# Substitutions in a nanobody against phosphoribosyl-ATP diphosphatase

The starting design is a 119-residue nanobody modelled against a loop and neighboring helices of bacterial phosphoribosyl-ATP diphosphatase. All structures and binding outcomes here are computed, and none has been measured.

Target sequence: MSQIFKELEQMIAERQKQNEPRFYTCRLLTEGTLVERKVNEEAYELIEAAFKGQRGDILYEATDLIFHFLVLLRKYGISLEEIEKELRKRRKDHENR

Starting nanobody: QVQLVESGGGLVQAGGSLRLSCAASGYIFSIFSMGWYRQAPGKERELVAGIIIDSGSTYYADSVKGRFTISRDNAKNTVYLQMNSLKPEDTAVYYCAAFDFKYFDREYWGQGTQVTVSS

The two are predicted to dock like this:
Amino acid sequence: MSQIFKELEQMIAERQKQNEPRFYTCRLLTEGTLVERKVNEEAYELIEAAFKGQRGDILYEATDLIFHFLVLLRKYGISLEEIEKELRKRRKDHENR
Amino acid sequence: QVQLVESGGGLVQAGGSLRLSCAASGYIFSIFSMGWYRQAPGKERELVAGIIIDSGSTYYADSVKGRFTISRDNAKNTVYLQMNSLKPEDTAVYYCAAFDFKYFDREYWGQGTQVTVSS
């Protein structure tokens, strides 16, 4: 797991604990369906950037999607470590077939 | 980077008013919220008032509700704190702060401006 992604995950967890209105992450974690809608929006923006073929825009939108995706995982109590374990399990199942 | 510069502090008699200003410059497009915090000698820094930039929603510490008003000039990237009915207990250094939209929670703080309320 990349160190920077673990650091981002930890910051998101700290914001969840703080639950202060000054932080955007706190709004994402607490406001109704906001983070789910933002993931959908950022995914759409990434796809649009891909159709235009502008690498800088693709990188920008992919980074935004990853951030909101991590916040969504945190909202539902899913860690990156759990995602890694699931990927390794699926790789092992594929190899055994 | 975002730079914040406060102004408007000073000495005022109890019951009086002051208006603090906080001018933001630099990469301001990343700012989600701005606010005012204060710190009196021997005390921890505490929230006074805040504003969410895109919605205009405001929030206040209970101790200042009804007396202080936070506002924003959309055109000038400036946040104001109108302080009315000032009390000696409002004496503190007042700090402007700005908080980033995403990622690693960047916080930007001004240098502070002294507000002193005499009886």
């Amino acid at each position: 797991m990349s160190q920077i992604f673990k650091e981002l995950e930890q910051m998101i967890a700290e914001r969840q604990k703080q639950n202060e209105p000054r932080f955007y992450t706190c709004r994402l974690l607490t406001e109704g369906t906001l983070v789910e809608r933002k993931v959908n929006e950022e995914a759409y923006e990434l796809i649009e950037a891909a159709f235009k073929g502008q690498r800088g825009d693709i990188l920008y939108e992919a980074t935004d999607l990853i951030f909101h995706f991590l916040v969504l995982l945190r909202k539902y109590g899913i860690s990156l470590e759990e995602i890694e374990k699931e990927l390794r399990k699926r790789r092992k199942d594929h190899e055994n077939r | 980077q975002v730079q914040l510069v406060e102004s408007g502090g000073g000495l005022v008699q109890a019951g009086g008013s002051l208006r603090l200003s906080c001018a933001a410059s630099g990469y301001i497009f990343s700012i989600f919220s701005m606010g005012w915090y204060r710190q009196a000698p021997g005390k921890e820094r505490e929230l006074v008032a805040g504003i969410i930039i895109d919605s205009g929603s405001t929030y206040y510490a209970d101790s200042v509700k009804g007396r202080f008003t936070i506002s924003r000039d959309n055109a000038k990237n400036t946040v104001y704190l109108q302080m009315n009915s000032l009390k000696p207990e409002d004496t503190a250094v007042y700090y402007c702060a700005a908080f980033d939209f995403k990622y690693f929670d960047r916080e930007y703080w001004g240098q502070g401006t002294q507000v002193t309320v005499s009886s």

Numbering is sequential along each chain, not by an antibody scheme. Binder Phe32 and Ser33 (CDR1), Tyr37 (framework), Tyr59 (CDR2) and Phe99 (CDR3) gather around the target's Pro21–Arg22–Phe23 loop. CDR3 continues onto the helices, where binder Lys102 and Asp105 form salt bridges with target Asp64 and Arg15, respectively.

Each mutant is made from, and compared with, the current lead, initially this nanobody.

## 1. Phe32Ile

Binder Phe32 lies against target Arg22, Phe23, Tyr24 and Arg27. True or false: Phe32Ile costs the binder some binding.

Prediction: True, much of the modelled binding is lost. No reliable pose emerges, perhaps because branched isoleucine cannot replace a flat ring.

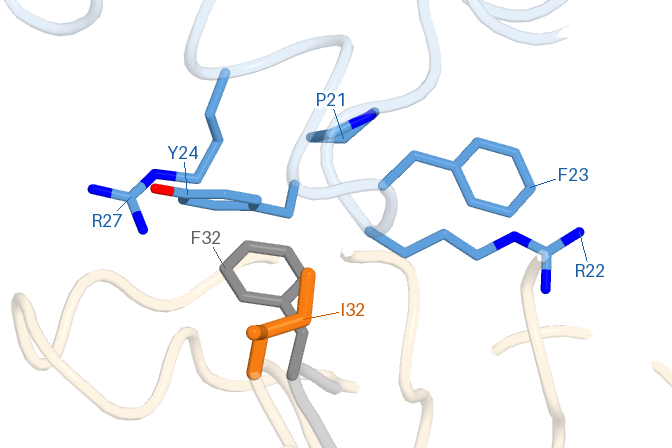
Phe32Ile, with the old side chain gray, the new one orange, and target Pro21 through Tyr24 and Arg27 blue. These views use one predicted model apiece and draw its polar contacts as dashes; a bond that most other predictions lack is treated as absent in the text.

## 2. Phe104Ile

In CDR3, Phe104 touches target Ile4, Glu7 and Leu8. Is binding impaired by Phe104Ile?

Prediction: Not at all; computed binding is enhanced, and this mutant becomes the current lead. Ile104 meets target Leu8, Met11 and Phe67, a hydrophobic patch that plausibly suits it. Elsewhere, binder Lys102 gains contact with target Tyr60 and binder Asp105 hydrogen-bonds to the target's Tyr24 backbone, while binder Tyr103 loses its contacts.

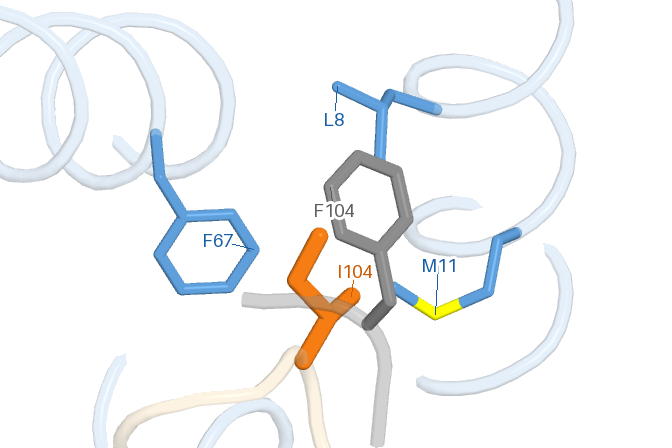
Phe104Ile beside target Leu8, Met11 and Phe67, with the old binder laid onto the new pose.

## 3. Asp54Asn

In the current lead, CDR2's Asp54 forms a salt bridge with target Arg27. What consequence does Asp54Asn have?

Prediction: Binding is expected to weaken, so Asp54 stays. Asparagine makes no lasting contact, and binder Ile104 leaves target Phe67. With size nearly unchanged, the missing charge is the likely cause.

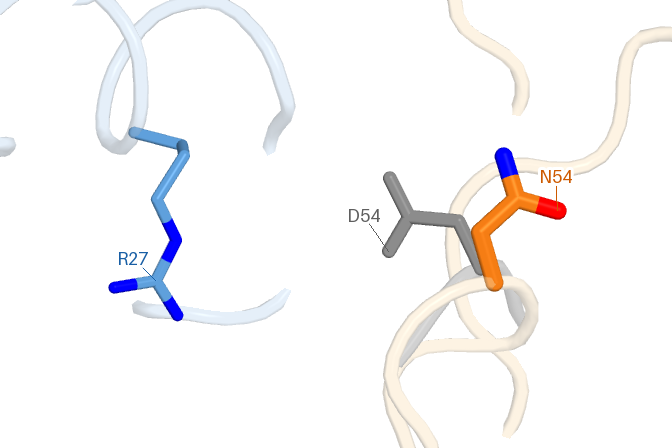
Asp54Asn beside target Arg27.

## 4. Phe32Met and Ser33Pro

Next to binder Phe32 on the target loop, Ser33 touches target Arg22 and hydrogen-bonds to its backbone. Do Phe32Met and Ser33Pro make a weaker binder?

Prediction: Yes, far weaker, with no dependable pose, and both are dropped. Losing either the ring or the hydrogen bond could be responsible.

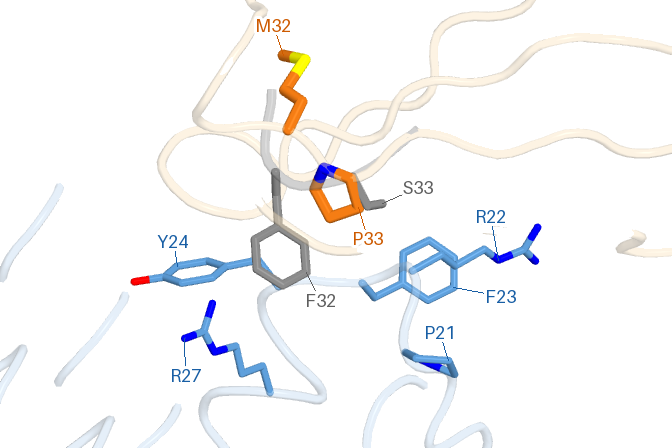
Phe32Met and Ser33Pro laid onto the earlier pose, near target Pro21 through Tyr24 and Arg27.

## 5. Phe32Val

Suppose the budget covers only mutants that improve binding. Does Phe32Val, replacing the ring against target Phe23 and Tyr24, qualify?

Prediction: It doesn't; computed binding falls steeply. The nanobody cannot be placed with confidence, and valine is probably too small to span this surface.

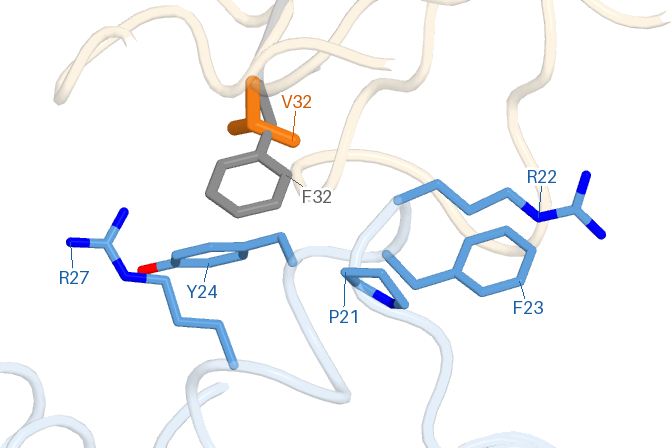
Phe32Val laid onto the earlier pose, near target Pro21 through Tyr24 and Arg27.

## 6. Ser33Ile

Binder Ser33 hydrogen-bonds to the backbone of target Arg22. True or false: Ser33Ile costs binding.

Prediction: True, the expected loss is large, and Ser33 stays. No convincing pose remains. Isoleucine lacks a hydroxyl and may crowd the loop.

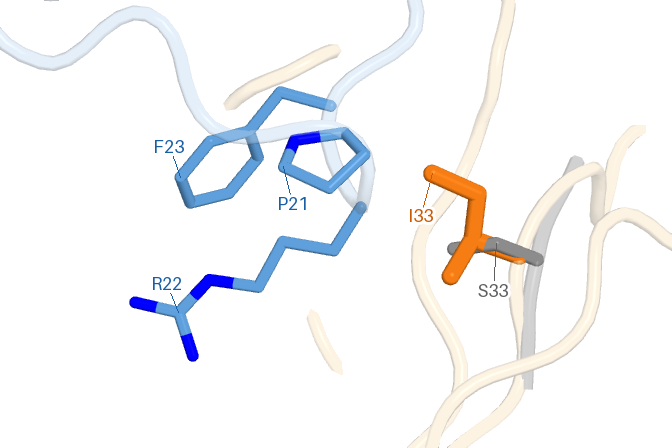
Ser33Ile laid onto the earlier pose, near target Pro21, Arg22 and Phe23.

## 7. Phe99Val and Phe101Lys

In CDR3, Phe99 rests on target Arg22 and Phe23, and Phe101 on target Tyr24. Is binding impaired by Phe99Val with Phe101Lys?

Prediction: No, modelled binding is roughly preserved, and the current lead stands. Both replacements keep the same partners, and binder Glu107 gains a salt bridge to target Arg22. Neither ring seems essential, though that bridge may mask a loss.

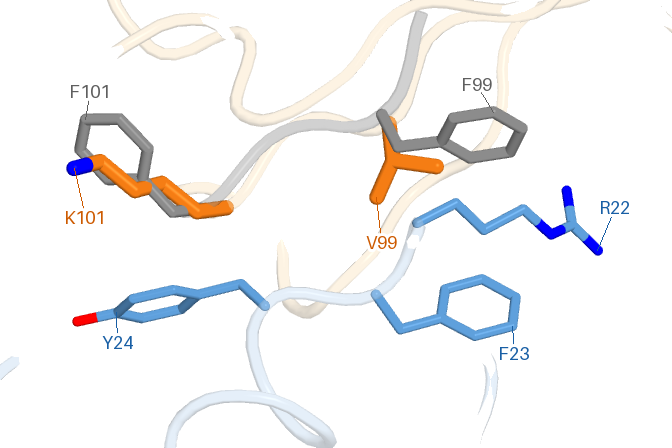
Phe99Val and Phe101Lys beside target Arg22, Phe23 and Tyr24.

## 8. Phe99Thr

Binder Phe99 contacts target Arg22 and Phe23. What does Phe99Thr do to binding?

Prediction: Little or nothing, so it is not carried forward. Threonine keeps both partners and hydrogen-bonds to the backbone of target Arg22, whose side chain again pairs with binder Glu107. Polar gains may offset the smaller hydrophobic surface.

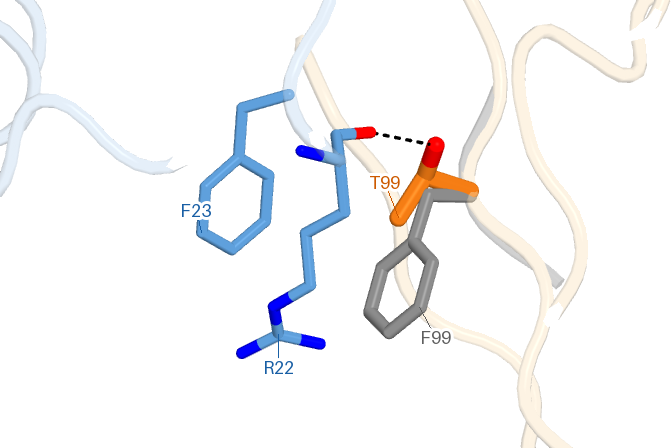
Phe99Thr beside target Arg22 and Phe23.

## 9. Phe32Tyr and Phe99Thr

Binder Phe32 and Phe99 both touch target Arg22 and Phe23. Do Phe32Tyr and Phe99Thr make a weaker binder?

Prediction: No, computed binding is about unchanged, and neither is adopted. Tyr32 keeps phenylalanine's contacts and Thr99 behaves as before, suggesting that the aromatic ring is what position 32 needs.

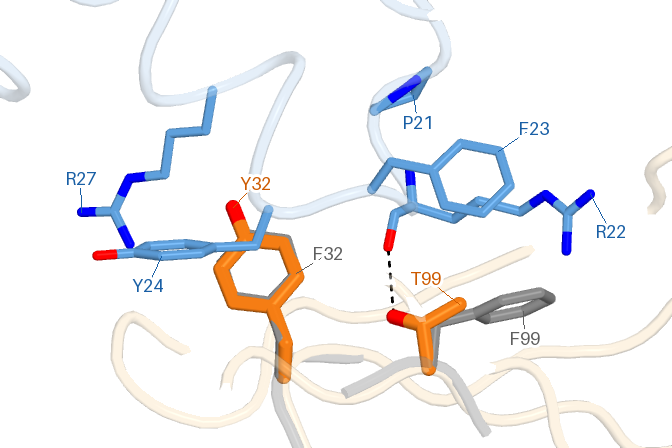
Phe32Tyr and Phe99Thr beside target Pro21 through Tyr24 and Arg27.

## 10. Phe32Leu

Phe32Leu puts another hydrophobic side chain where the binder meets target Arg22 through Tyr24 and Arg27. Does it qualify for a budget reserved for improvements?

Prediction: It doesn't; modelled binding drops sharply, leaving no trustworthy pose. Hydrophobicity alone appears insufficient here.

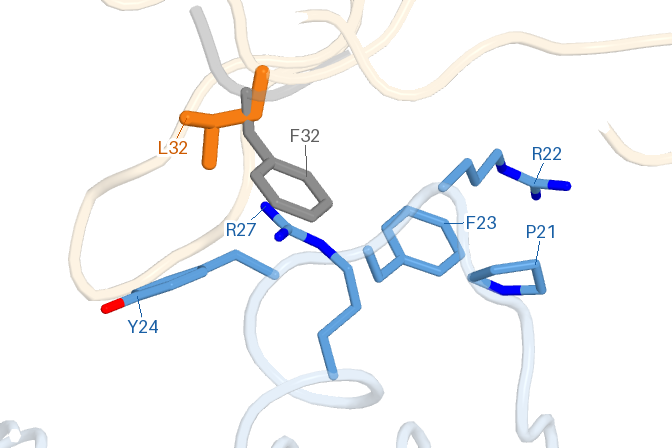
Phe32Leu beside target Pro21 through Tyr24 and Arg27.

## 11. Phe29Ser and Ile104Phe

CDR1's Phe29 has no consistent target contact, while binder Ile104 touches target Leu8, Met11 and Phe67. True or false: Phe29Ser with Ile104Phe costs binding.

Prediction: False; the mutant gains computed binding and becomes the current lead. Phe104 touches target Leu8 and Phe67, and binder Ser29 finds no steady partner. Because position 104 has reverted, the gain over the starting design belongs to Phe29Ser. Direct contacts do not explain it; an effect on CDR1's shape is one possibility.

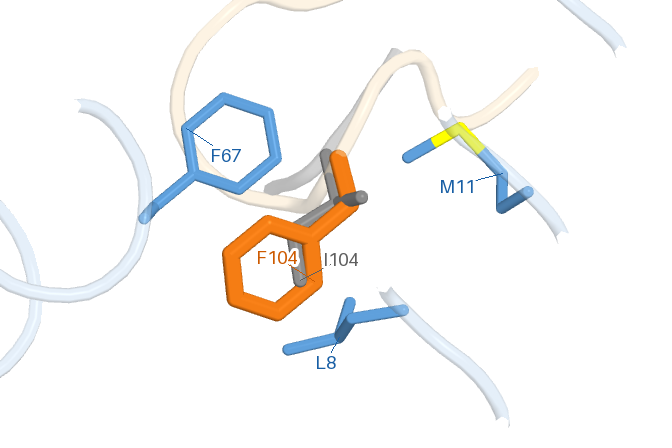
Ile104Phe beside target Leu8, Met11 and Phe67.

## 12. Phe32Tyr and Tyr59Phe

Binder Phe32 still covers target Arg22 through Tyr24 and Arg27, and binder Tyr59 leans on target Pro21. Is binding impaired by Phe32Tyr with Tyr59Phe?

Prediction: Yes, severely, and both are dropped. Tyr32 keeps its partners and Phe59 touches target Pro21 and Arg22. However, CDR3 loses contacts with target Tyr60, Phe67 and the Tyr24 backbone, while binder Tyr103 returns to target Thr63 and Asp64. Mutant 9 tolerates Tyr32, which casts suspicion on Phe59, but the backgrounds differ and neither substitution is tested alone.

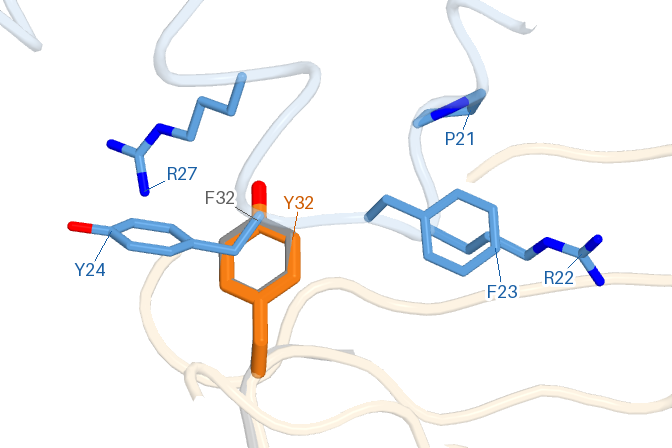
Phe32Tyr beside target Pro21 through Tyr24 and Arg27.

## 13. Phe32Leu in the Ser29 background

Binder Phe32 has the same partners around the target loop as in the previous lead. What consequence does Phe32Leu have now?

Prediction: Expected binding becomes far weaker, and Phe32 stays. Again no reliable pose emerges, so the need for a ring seems to persist.

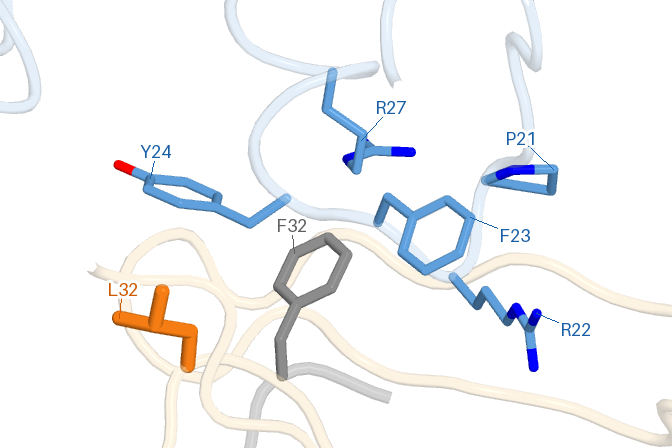
Phe32Leu near target Pro21 through Tyr24 and Arg27.

## 14. Ser33Glu

Ser33Glu puts an acid in place of the serine bonded to target Arg22's backbone. Does it make a weaker binder?

Prediction: Yes, much weaker, and it is discarded. The complex has no well-defined pose. Despite the nearby positive charge, glutamate is probably too long for a spot so near the backbone.

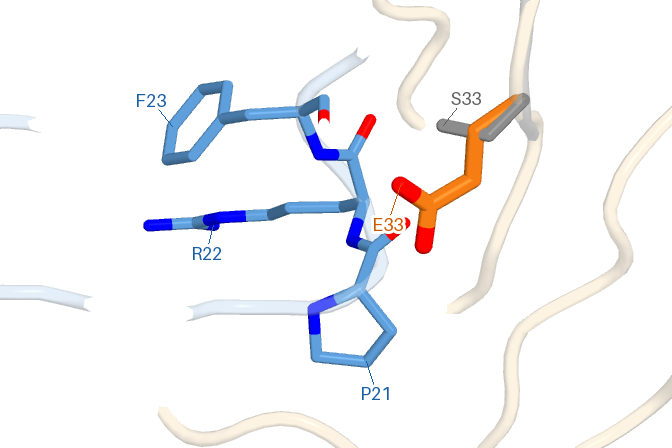
Ser33Glu laid onto the earlier pose, near target Pro21, Arg22 and Phe23.

## 15. Phe32Met and Lys102Tyr

Binder Phe32 sits on the target loop; binder Lys102 touches and hydrogen-bonds to target Tyr60 and pairs with target Asp64. If only improvements are funded, does Phe32Met with Lys102Tyr qualify?

Prediction: It doesn't; computed binding plunges, with no credible pose. Losing the ring at position 32 might suffice, so the cost of removing lysine's charge is unknown.

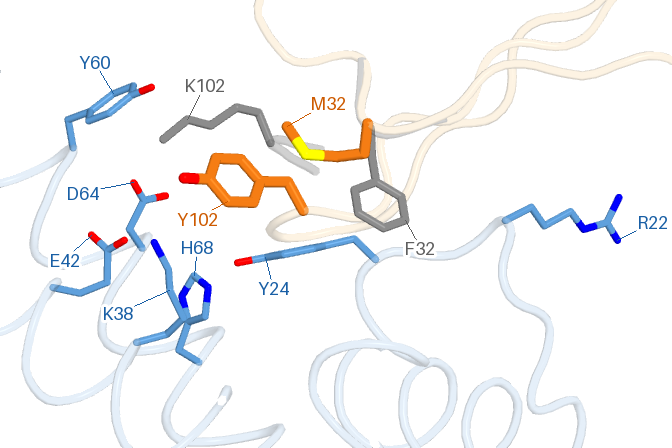
Lys102Tyr and Phe32Met laid onto the earlier pose, with target residues including Arg22, Tyr24, Tyr60 and Asp64.

## 16. Tyr27Phe

Binder Tyr27, in CDR1, only grazes target Tyr60. True or false: Tyr27Phe costs binding.

Prediction: False; modelled binding is about the same, and the current lead stands. Phe27 makes no persistent contact, suggesting that the hydroxyl contributes little.

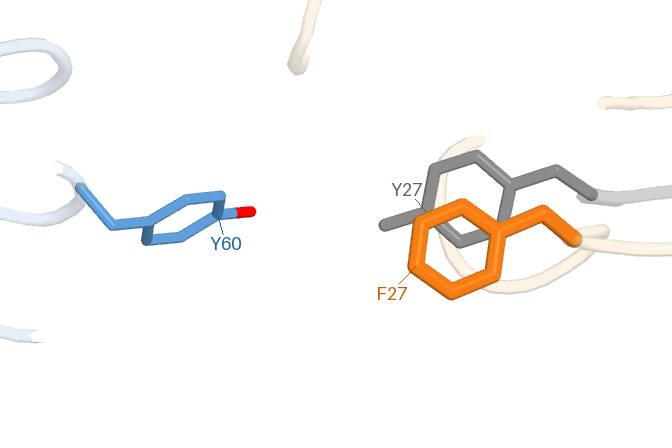
Tyr27Phe beside target Tyr60.

## 17. Tyr59Asn

Binder Tyr59 rests against target Pro21. Is binding impaired by Tyr59Asn?

Prediction: Yes, greatly, so Tyr59 stays. Asparagine loses hold of the target, binder Lys102 shifts from target Tyr60 to Phe67 and His68, and binder Phe104 leaves target Phe67. Tyrosine against proline may help steady the whole pose.

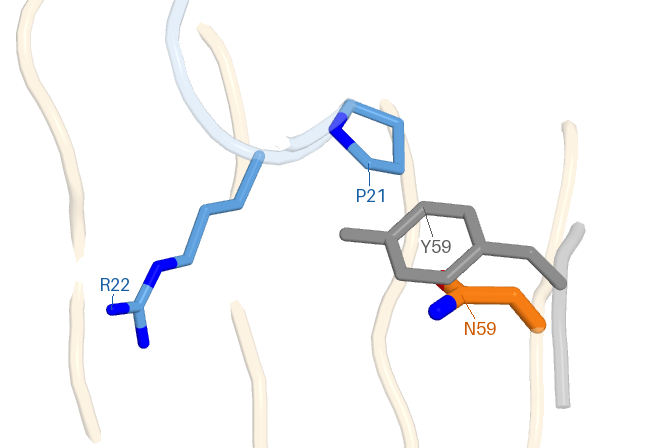
Tyr59Asn beside target Pro21 and Arg22.

## The best design and what this target wants

Mutant 11 is the best design, differing from the start only by Phe29Ser. Its predicted binding is far better than the start's, though confidence in the modelled interface is moderate.

Final sequence: QVQLVESGGGLVQAGGSLRLSCAASGYISSIFSMGWYRQAPGKERELVAGIIIDSGSTYYADSVKGRFTISRDNAKNTVYLQMNSLKPEDTAVYYCAAFDFKYFDREYWGQGTQVTVSS

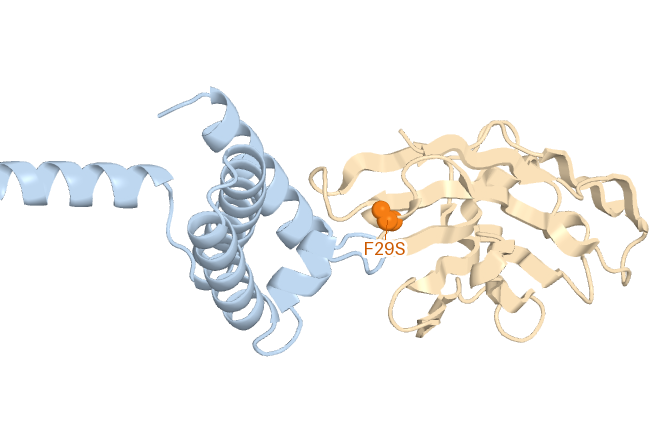
The final complex, with the target pale blue, the binder pale orange and the side chain changed by Phe29Ser as orange spheres.

The predictions favor a close fit around the target's Pro21–Phe23 loop. On the binder, that means an aromatic ring at 32, a small hydrogen-bonding serine at 33, tyrosine at 59, and aspartate at 54 facing target Arg27.

On the helices, binder Lys102 and Asp105 supply complementary charges, though neither is tested alone. Binder position 104 accepts hydrophobic isoleucine or phenylalanine; isoleucine does better alongside Phe29 and is untested with Ser29. Positions 27, 99 and 101 tolerate the substitutions tried, and serine is favored over phenylalanine at 29 despite lacking steady contact.

The predictions argue against non-aromatic side chains at binder position 32, bulk at 33, neutralizing 54, and trading Tyr59 for a small polar residue.